# Fitting an antibody to a plant cyclin-dependent kinase regulatory subunit

How do you grip a surface where acids, bases and polar amides sit beside small hydrophobic patches? Burying polar groups costs them their water, so a binder must offer suitable partners in return. That is the problem posed by this cyclin-dependent kinase regulatory subunit from flowering plants. All structures and binding outcomes here come from computation, not measurement.

The target sequence: MGQIQYSDKYFDDTFEYRHVVLPPDTAKLLPKNRLLSENEWRAIGVQQSRGWVHYAIHRPEPHIMLFRRTLNYQQPQQQQENHAQNVLAK

The starting antibody Fv: VH: QVQLVQSGSEVKKPGASVKVSCKASGYSIEDQIFSWVRQAPGQGLEWMGWILRKLGVIKYGNNLQGRVTVTTDTSTATAYMEVRSLTSDDTAVYYCARSLDRTDGGFIAVWGQGTLVTVSS VL: DVVMTQSPLSLPVTLGQPASISCRSSQSHTDDYGSDYLNWFQQRPGQSPRRLIYKVSDRASGVPDRFSGSGSGTTFTLKISRVEAEDVGIYYCMQEDRTTLTFGQGTKVEIK

Predicted starting complex, target first:
């Protein structure tokens, strides 16, 4: 079982981001120049909450997978804010 | 709705092999995880393995000691599972199961109807 | 080696009453964000299994809200708030440990 390392999150105006560092035996499973679907990255052993998208390839170090998720993904706080906005809008 | 239709029941002699098919209607199977689970009479569920064709990744359970092979044929949207060197202990209902298109955290979301394999001398 | 232990193995229930099934894993498989990947399946007599709950507490599509899941770490619970006749069957938990799947031994629910 390889040691998969998960970074802290970082943000811009639209997305939250993280990267995942694969050990060598897992990194060998990555296809060249293709992004992985959620089924695919879960199948190699990456486990993280729903909504993360493998959005780019880090070519200098391809064993580092780049993930992002929209900031308005259905988190508890965002769900409460969306519900309040819907009530106010009538 | 995805449906999984498995091949019919089989009777085999010890030492033979069995290959069970599982056809997925209405969808490409390349980016789907297909799992195989068996259930001996009166017993619980035992995971046998899974395959994801698009990435070429396969994982097997420990209990079958290398006697199991899982494959897919994307042209017919069919997953296959083969058990070699059958013994009477392999008598079971064999289920295929699959993930959904967007993984909701599960390898097993939809089940086939099951295929009874009986191994008797 | 992960072992999933269900309790009880046999659960006689009264229609309209609540029922509770426990599942305990020998190892915690909580991810970096505190998430667990425990599933519950229902197998009615003579039928294939169907998924009820995934990721501890999320109901699968078409599953009535009388079914709920809870728990964390090594201990998980499936509850049926009001048992109906159609709930007879065997219930299995299943832990996803990265890419390895492990079933509990099953809990048979039957009407008294």
């Amino acid at each position: 079982m390889g040691q998969i390392q998960y970074s802290d999150k970082y943000f811009d105006d639209t997305f939250e981001y993280r990267h995942v560092v694969l050990p060598p035996d897992t990194a060998k499973l990555l296809p060249k120049n293709r992004l992985l679907s959620e089924n695919e990255w879960r199948a190699i052993g990456v486990q993280q909450s729903r909504g993360w998208v493998h959005y780019a390839i880090h070519r200098p170090e391809p064993h580092i997978m780049l993930f992002r998720r929209t900031l308005n993904y259905q988190q508890p706080q965002q769900q409460q804010e969306n519900h309040a906005q819907n009530v106010l809008a009538k | 709705q995805v449906q999984l239709v498995q091949s019919g029941s089989e009777v085999k002699k010890p030492g033979a092999s069995v290959k069970v098919s599982c056809k997925a209607s209405g969808y490409s199977i390349e980016d789907q995880i297909f799992s195989w689970v068996r259930q001996a009479p009166g017993q619980g569920l035992e995971w046998m393995g899974w395959i994801l064709r698009k990435l070429g990744v396969i994982k097997y359970g420990n209990n079958l000691q290398g006697r199991v092979t899982v494959t897919t044929d994307t042209s017919t949207a069919t997953a296959y599972m083969e058990v070699r060197s059958l013994t009477s202990d392999d008598t079971a209902v064999y289920y295929c199961a699959r993930s959904l298109d967007r993984t909701d955290g599960g390898f097993i979301a939809v089940w086939g109807q099951g295929t009874l394999v009986t191994v008797s001398s | 080696d992960v072992v999933m232990t269900q309790s009880p193995l046999s659960l006689p229930v009264t229609l309209g009453q609540p029922a509770s099934i426990s599942c305990r894993s020998s190892q915690s498989h909580t991810d970096d964000y505190g998430s667990d990947y425990l599933n519950w399946f229902q197998q009615r007599p003579g039928q294939s299994p169907r998924r009820l709950i995934y990721k501890v507490s999320d109901r699968a599509s078409g599953v009535p809200d009388r079914f709920s899941g809870s728990g964390s770490g090594t201990t998980f619970t499936l509850k049926i708030s009001r048992v109906e006749a159609e709930d007879v069957g065997i219930y299995y938990c299943m832990q996803e440990d990265r890419t390895t799947l492990t079933f509990g031994q099953g809990t048979k629910v039957e009407i008294k």

Numbering is sequential along each chain. Each candidate is compared with the reference, the best design so far, and stays behind unless it replaces it.

## Heavy-chain Gly105 to Asn, light-chain Arg98 to Leu

Does this pair raise, lower or preserve binding? The model says it lowers it.

In the reference, Gly105 in CDR-H3 grazes the target's Arg42, and Arg98 in CDR-L3 makes a backbone hydrogen bond with the target's Gln47. The candidate cannot be placed reliably, so the cause is uncertain.

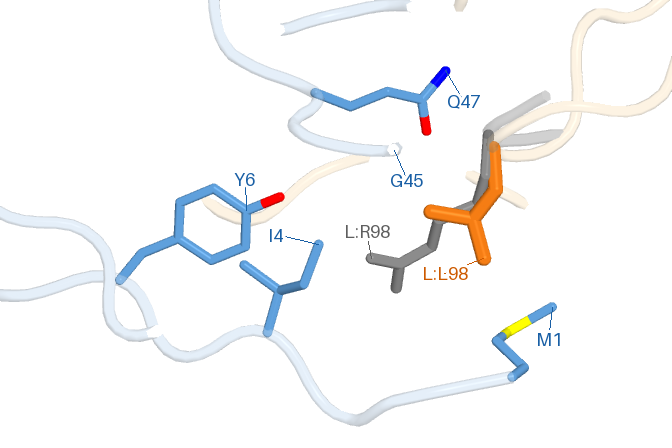
Light-chain Arg98 to Leu, overlaid on the earlier pose near target Gly45 and Gln47, with old side chain gray, new orange and target residues blue. Dashes in these pictures mark polar contacts in a single prediction; some don't hold up in repeat predictions, and the text doesn't count them.

## Heavy-chain Leu55 to Trp, light-chain Asp58 to Asn

Does binding rise? No, it is predicted to fall.

Leu55 in CDR-H2 rests against the target's Pro31, Glu40 and Ile44, while Asp58 in CDR-L2 forms a salt bridge with the target's Arg50. Added bulk or lost charge could hurt, but no trustworthy pose emerges to tell us.

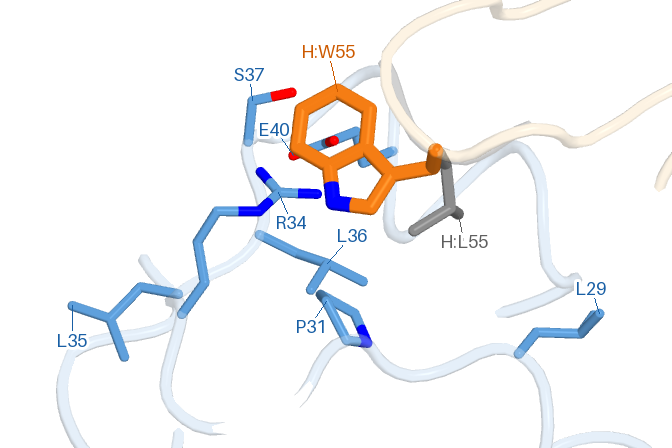
Heavy-chain Leu55 to Trp, overlaid on the earlier pose near target Pro31 and Glu40.

## Heavy-chain Lys54 to Phe and Thr103 to Asp

Is binding diminished? Yes, according to the prediction.

Lys54 in CDR-H2 lies against the target's Glu40 and like-charged Arg34, and Thr103 in CDR-H3 touches the target's Glu38. The new pose is too uncertain to blame either substitution.

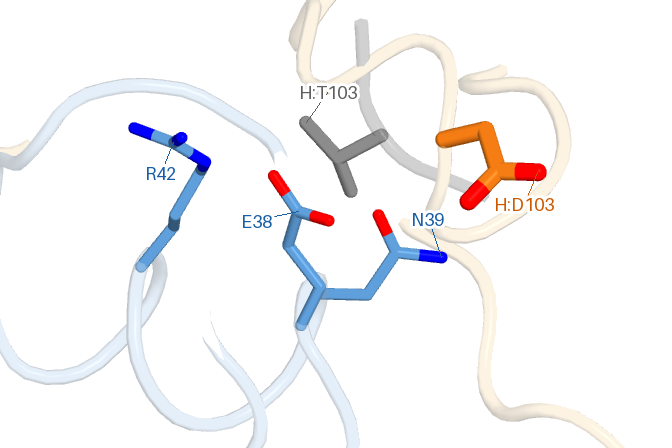
Heavy-chain Thr103 to Asp, overlaid on the earlier pose near target Glu38.

## Light-chain Gly34 to Asp and Tyr37 to His

What happens to affinity? Predicted affinity increases, making this the new reference.

In CDR-L1, Asp34 reaches the target's Ser49, where glycine had no steady contact. His37 trades tyrosine's contacts with the target's Gln47 and Gln48 for a hydrogen bond to its Arg42. The pose shifts, moving heavy-chain Asp31 away from the like charge of the target's Glu40 but costing heavy-chain hydrogen bonds. The credit cannot be divided.

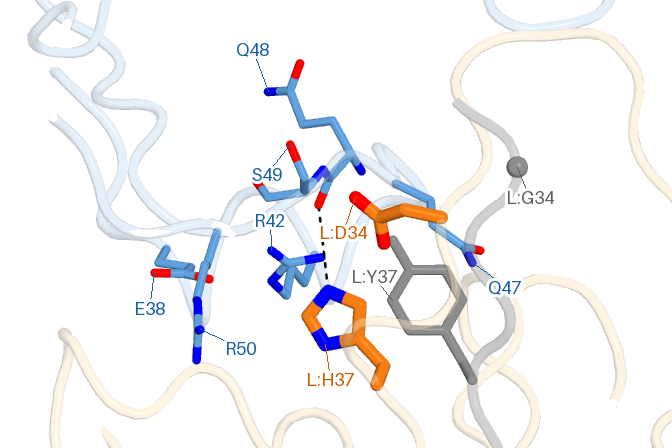
Light-chain Gly34 to Asp and Tyr37 to His, with target Arg42, Gln47 and Ser49.

## Heavy-chain Arg102 to Glu, light-chain His37 to Tyr

Could these substitutions weaken the interaction? Unlikely; it is predicted to be far stronger. This becomes the reference, keeping light-chain Asp34.

Glu102 in CDR-H3 touches the target's Ser37, as arginine did. The restored Tyr37 hydrogen-bonds to the target's Glu38 and lies against its Arg42 and Gln47. That arginine also gains a salt bridge with light-chain Glu96 and a backbone hydrogen bond with heavy-chain Gly105. This fuller network plausibly contributes, though neither substitution is isolated.

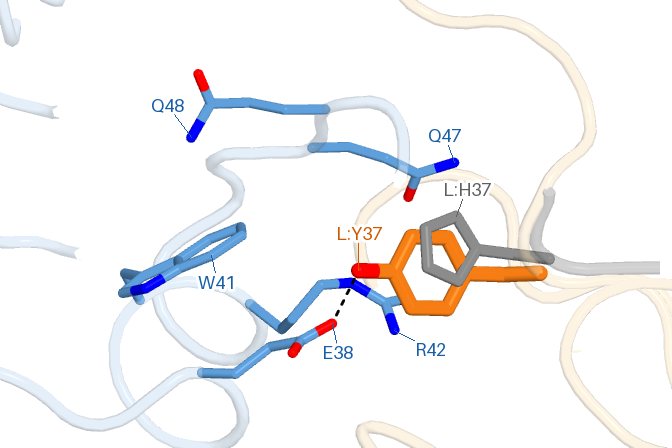
Light-chain His37 to Tyr, with target Glu38, Arg42 and Gln47.

## Heavy-chain Leu55 to Tyr, light-chain Tyr33 to Ile

What would you expect from this pair? Expect much weaker binding, by the model's account.

Tyr55 keeps leucine's contacts, reaches the target's Leu36 and hydrogen-bonds to its Glu40. Ile33 in CDR-L1 still touches the target's Gln47 and adds its Gln48. These richer contacts do not explain the drop.

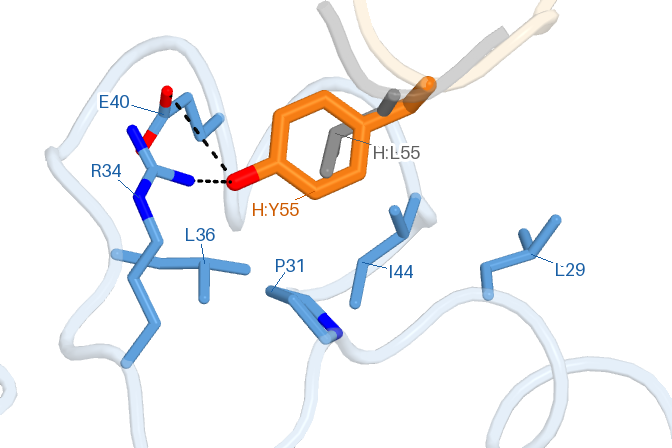
Heavy-chain Leu55 to Tyr, with target Pro31, Leu36 and Glu40.

## Heavy-chain Trp50 to Leu, light-chain Tyr37 to Asp

Is binding raised, lowered or preserved? Predicted binding is sharply lowered.

Trp50 in CDR-H2 covers the target's Ala43, which leucine no longer steadily reaches. Asp37 forms a salt bridge with the target's Arg42, but the pose shifts and that arginine loses light-chain Glu96 and heavy-chain Gly105. A new ion pair seems poor compensation for the aromatic surfaces removed.

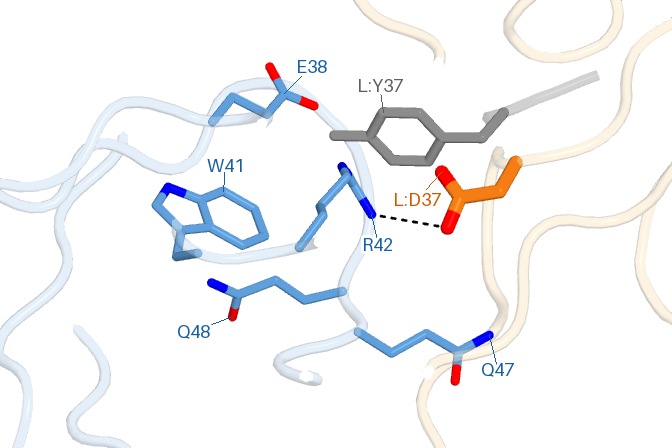
Light-chain Tyr37 to Asp, with target Glu38, Arg42 and Gln47.

## Heavy-chain Leu52 to Gly, light-chain Asp97 to Ala

Does binding rise here? No, it falls in the model.

Leu52 in CDR-H2 nestles against the target's Glu40 and Ala43, and glycine gives up both. Ala97 in CDR-L3 loses only a glancing contact with the target's Gln47. Lost leucine packing is a plausible cause, though other contacts also rearrange.

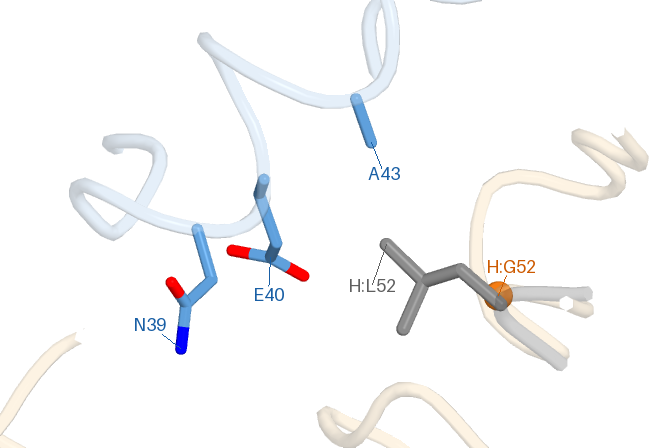
Heavy-chain Leu52 to Gly, with target Glu40 and Ala43.

## Heavy-chain Trp50 to Met and Phe107 to Gln

Is binding diminished in this candidate? Yes, the predicted loss is large.

Met50 only brushes the target's Ala43, and Gln107 in CDR-H3 abandons phenylalanine's contact with the target's Arg42. The pose shifts, again parting that arginine from light-chain Glu96 and heavy-chain Gly105. Rigid rings may brace this helix better than flexible chains.

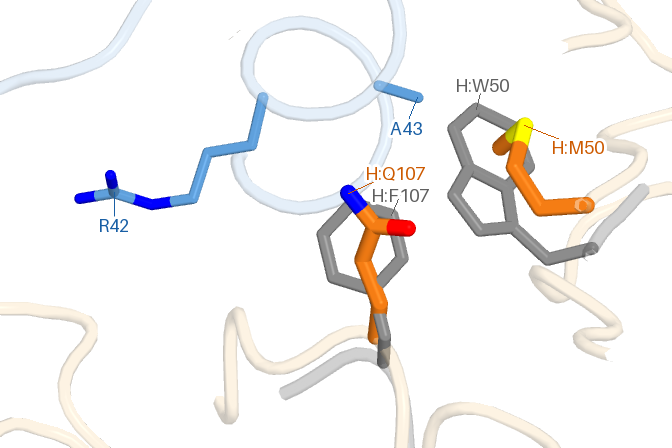
Heavy-chain Trp50 to Met and Phe107 to Gln, with target Arg42 and Ala43.

## Heavy-chain Leu55 to Gln, light-chain Asp31 to Thr

How does affinity respond? Computed affinity decreases greatly.

Gln55 merely skims the target's Pro31, Glu40 and their neighbors, where leucine sits snugly. Light-chain position 31, in CDR-L1, has no steady contact before or after. A polar amide may be a poor match for this partly hydrophobic patch.

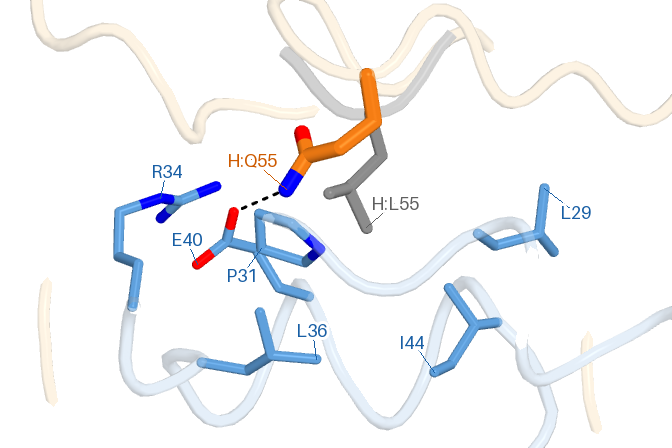
Heavy-chain Leu55 to Gln, with target Leu29, Pro31 and Glu40.

## Light-chain Tyr33 to Gly and Arg98 to Tyr

Could this pair weaken the interaction? Unlikely; predicted binding stays similar, and the reference stands.

Gly33 loses most of tyrosine's contact with the target's Gln47. Tyr98 keeps the backbone hydrogen bond to that glutamine and adds packing against it. Either both positions are tolerant or the changes offset each other.

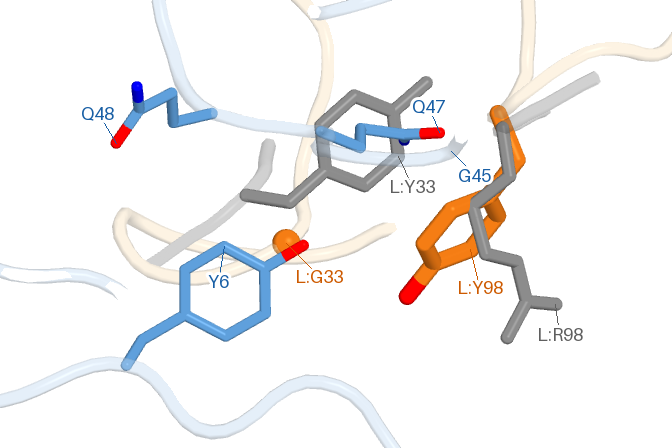
Light-chain Tyr33 to Gly and Arg98 to Tyr, with target Tyr6 and Gln47.

## Heavy-chain Ser28 to Asn and Thr103 to Asp

What should we expect here? Stronger predicted binding, and both substitutions enter the reference.

Position 28 in CDR-H1 has no steady contact either way. Asp103 sits near the target's Glu38, which threonine only grazed, and like charges should repel. Elsewhere, heavy-chain Asp31 gains a backbone hydrogen bond with the target's Asn39, and light-chain Asp34 reaches the target's Tyr6. The local contacts do not explain the gain, and Asp103 fared poorly earlier alongside Phe54, so context may matter.

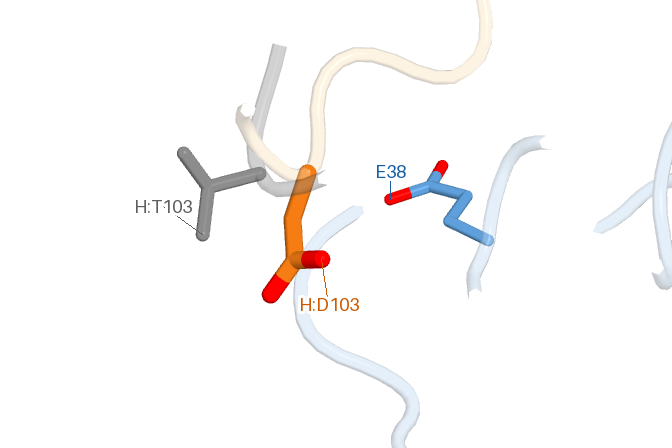
Heavy-chain Thr103 to Asp, with target Glu38.

## Heavy-chain Leu52 to Phe, light-chain Asp34 to His

Does this raise, lower or preserve binding? It lowers it, the model predicts.

Asp34 by now forms a salt bridge with the target's Arg18, touches its Tyr6 and Gln48, and bonds backbone to backbone with its Gln47. Histidine retains only faint contacts, a plausible cost. Phe52 adds the target's Asn39 to leucine's contacts, but heavy-chain Asp31 and Ser99 lose their hydrogen bonds to it.

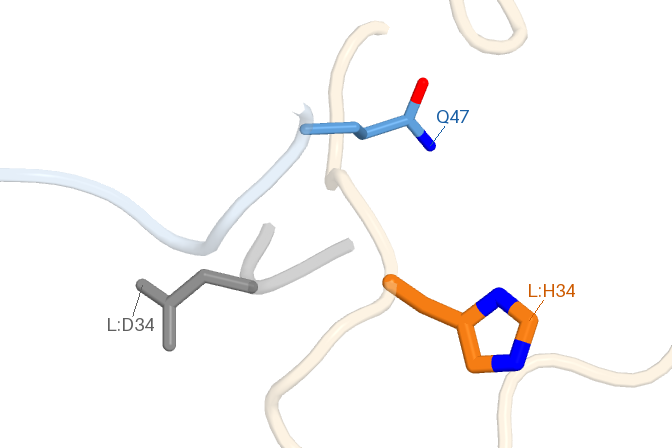
Light-chain Asp34 to His near target Gln47, with the old binder overlaid on the new pose.

## Light-chain Asp34 to Glu and Ser35 to Thr

Does binding rise with these conservative substitutions? No, it is expected to fall.

Glu34 forms salt bridges with the target's Lys9 and Arg18, but both new residues lose their backbone hydrogen bonds with its Gln47 and their packing against its Gln48. Charge alone seems insufficient; the close fit of CDR-L1 probably matters too.

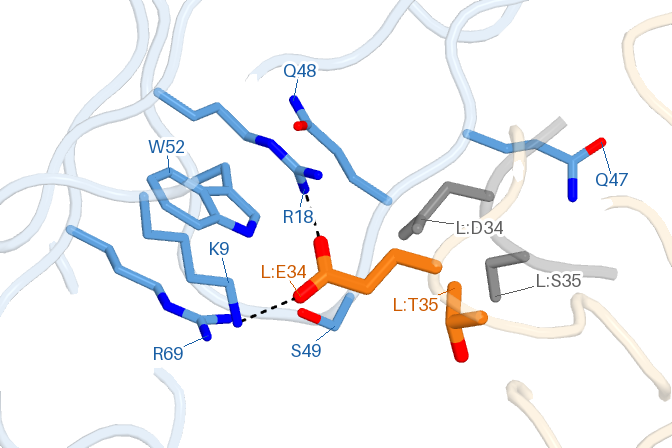
Light-chain Asp34 to Glu and Ser35 to Thr, with target Lys9, Arg18 and Gln47.

## Heavy-chain Ile33 to Val and Leu55 to Ile

Is binding diminished by this pair? Yes, in the prediction.

The shorter Val33 in CDR-H1 hardly reaches the target's Asn39, while Ile55 keeps leucine's contacts. The pose shifts, and heavy-chain Asp31 and Leu100 lose their backbone hydrogen bonds with that asparagine. Looser support around it may be responsible.

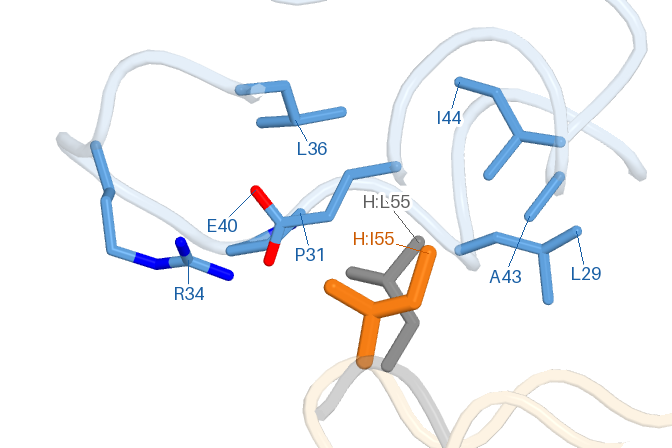
Heavy-chain Leu55 to Ile, with target Pro31 and Glu40.

## Light-chain Asp34 to Gly and Arg98 to Lys

What is the effect on affinity? Modelled affinity decreases steeply.

Gly34 loses all of aspartate's steady contacts, and neighboring Ser35 lets go of the target's Gln47 and Gln48. Lys98 keeps a backbone hydrogen bond with the target's Gln47 but loses the one with its Arg42. Light-chain Asp32 takes over the salt bridge to the target's Arg18, apparently without making up the difference.

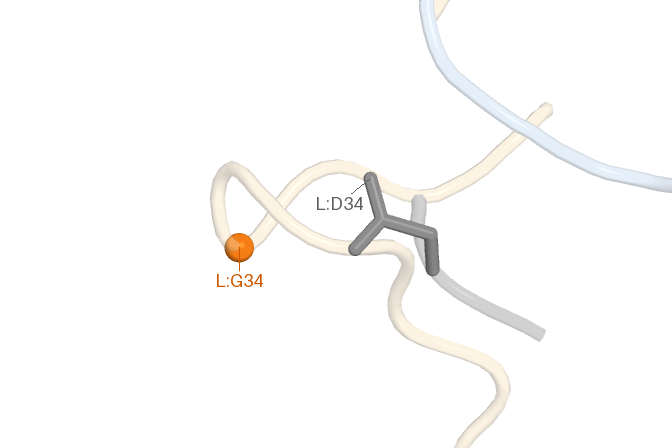
Light-chain Asp34 to Gly, with the old binder overlaid on the new pose and no target residue close enough to draw.

## Light-chain Asp36 to His and Asp58 to Trp

Could these substitutions weaken the interaction? Yes, the model makes it far weaker.

His36 in CDR-L1 loses a slight contact with the target's Gln47. Trp58 lies against the target's Arg50 and Gln79 but cannot form aspartate's salt bridge. Light-chain Tyr33 and Asp34 also lose packing, so the damage may be spread across both loops.

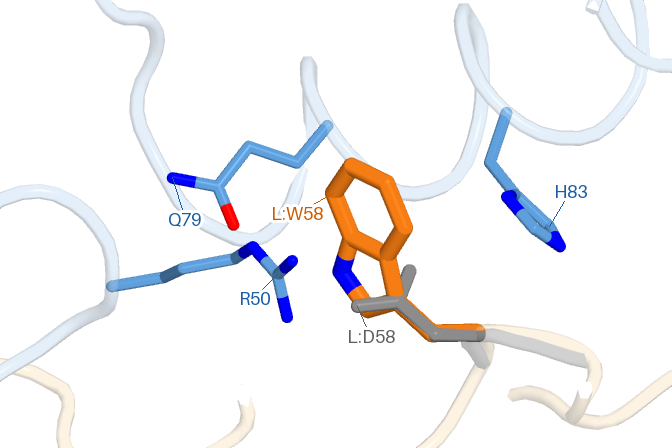
Light-chain Asp58 to Trp near target Arg50 and Gln79, with the old binder overlaid on the new pose.

## Heavy-chain Leu52 to Phe, light-chain Ser35 to Lys

What would you expect from this combination? Expect weaker binding, on the model's evidence.

Phe52 again reaches the target's Asn39, and heavy-chain Asp31 again loses its bond there. Lys35 touches the target's Gln47 and Gln48 but lacks serine's backbone hydrogen bond, while light-chain Asp34 loses packing against the target's Tyr6 and Arg18. Larger side chains may crowd both sites.

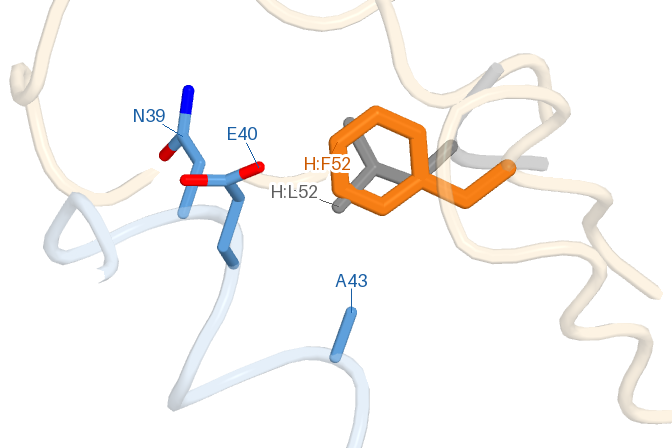
Heavy-chain Leu52 to Phe, with target Asn39, Glu40 and Ala43.

## What this target wants

The best design carries heavy-chain Ser28 to Asn, Arg102 to Glu and Thr103 to Asp, plus light-chain Gly34 to Asp. It is predicted to bind far better than the start, with a confidently modelled interface.

Its sequence: VH: QVQLVQSGSEVKKPGASVKVSCKASGYNIEDQIFSWVRQAPGQGLEWMGWILRKLGVIKYGNNLQGRVTVTTDTSTATAYMEVRSLTSDDTAVYYCARSLDEDDGGFIAVWGQGTLVTVSS VL: DVVMTQSPLSLPVTLGQPASISCRSSQSHTDDYDSDYLNWFQQRPGQSPRRLIYKVSDRASGVPDRFSGSGSGTTFTLKISRVEAEDVGIYYCMQEDRTTLTFGQGTKVEIK

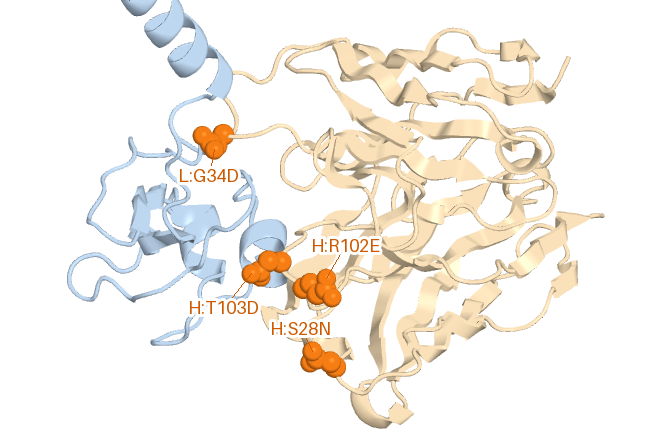
The final complex, with the target pale blue, the binder pale orange and side chains that differ from the start as orange spheres.

Because substitutions came in pairs, preferences at single positions are inferences. On the heavy chain, the predictions favor Trp50 over the target's Ala43, medium-sized leucines at 52 and 55 around its Glu40 and Pro31, and Ile33 against its hydrogen-bonded Asn39. The target's Arg42 suits aromatic neighbors, heavy-chain Phe107 and light-chain Tyr37, together with the charge of light-chain Glu96.

On the light chain, they also favor a compact Asp34 and Ser35 along the target's Gln47 loop, with Asp34 facing its Arg18 and Asp58 facing its Arg50. Light-chain positions 33 and 98 look more forgiving, at least as a glycine and tyrosine pair.

The predictions argue against stripping the central aromatics, reshaping the heavy-chain leucines, removing light-chain Asp34 or Asp58, or trading backbone hydrogen bonds for extra side-chain contacts.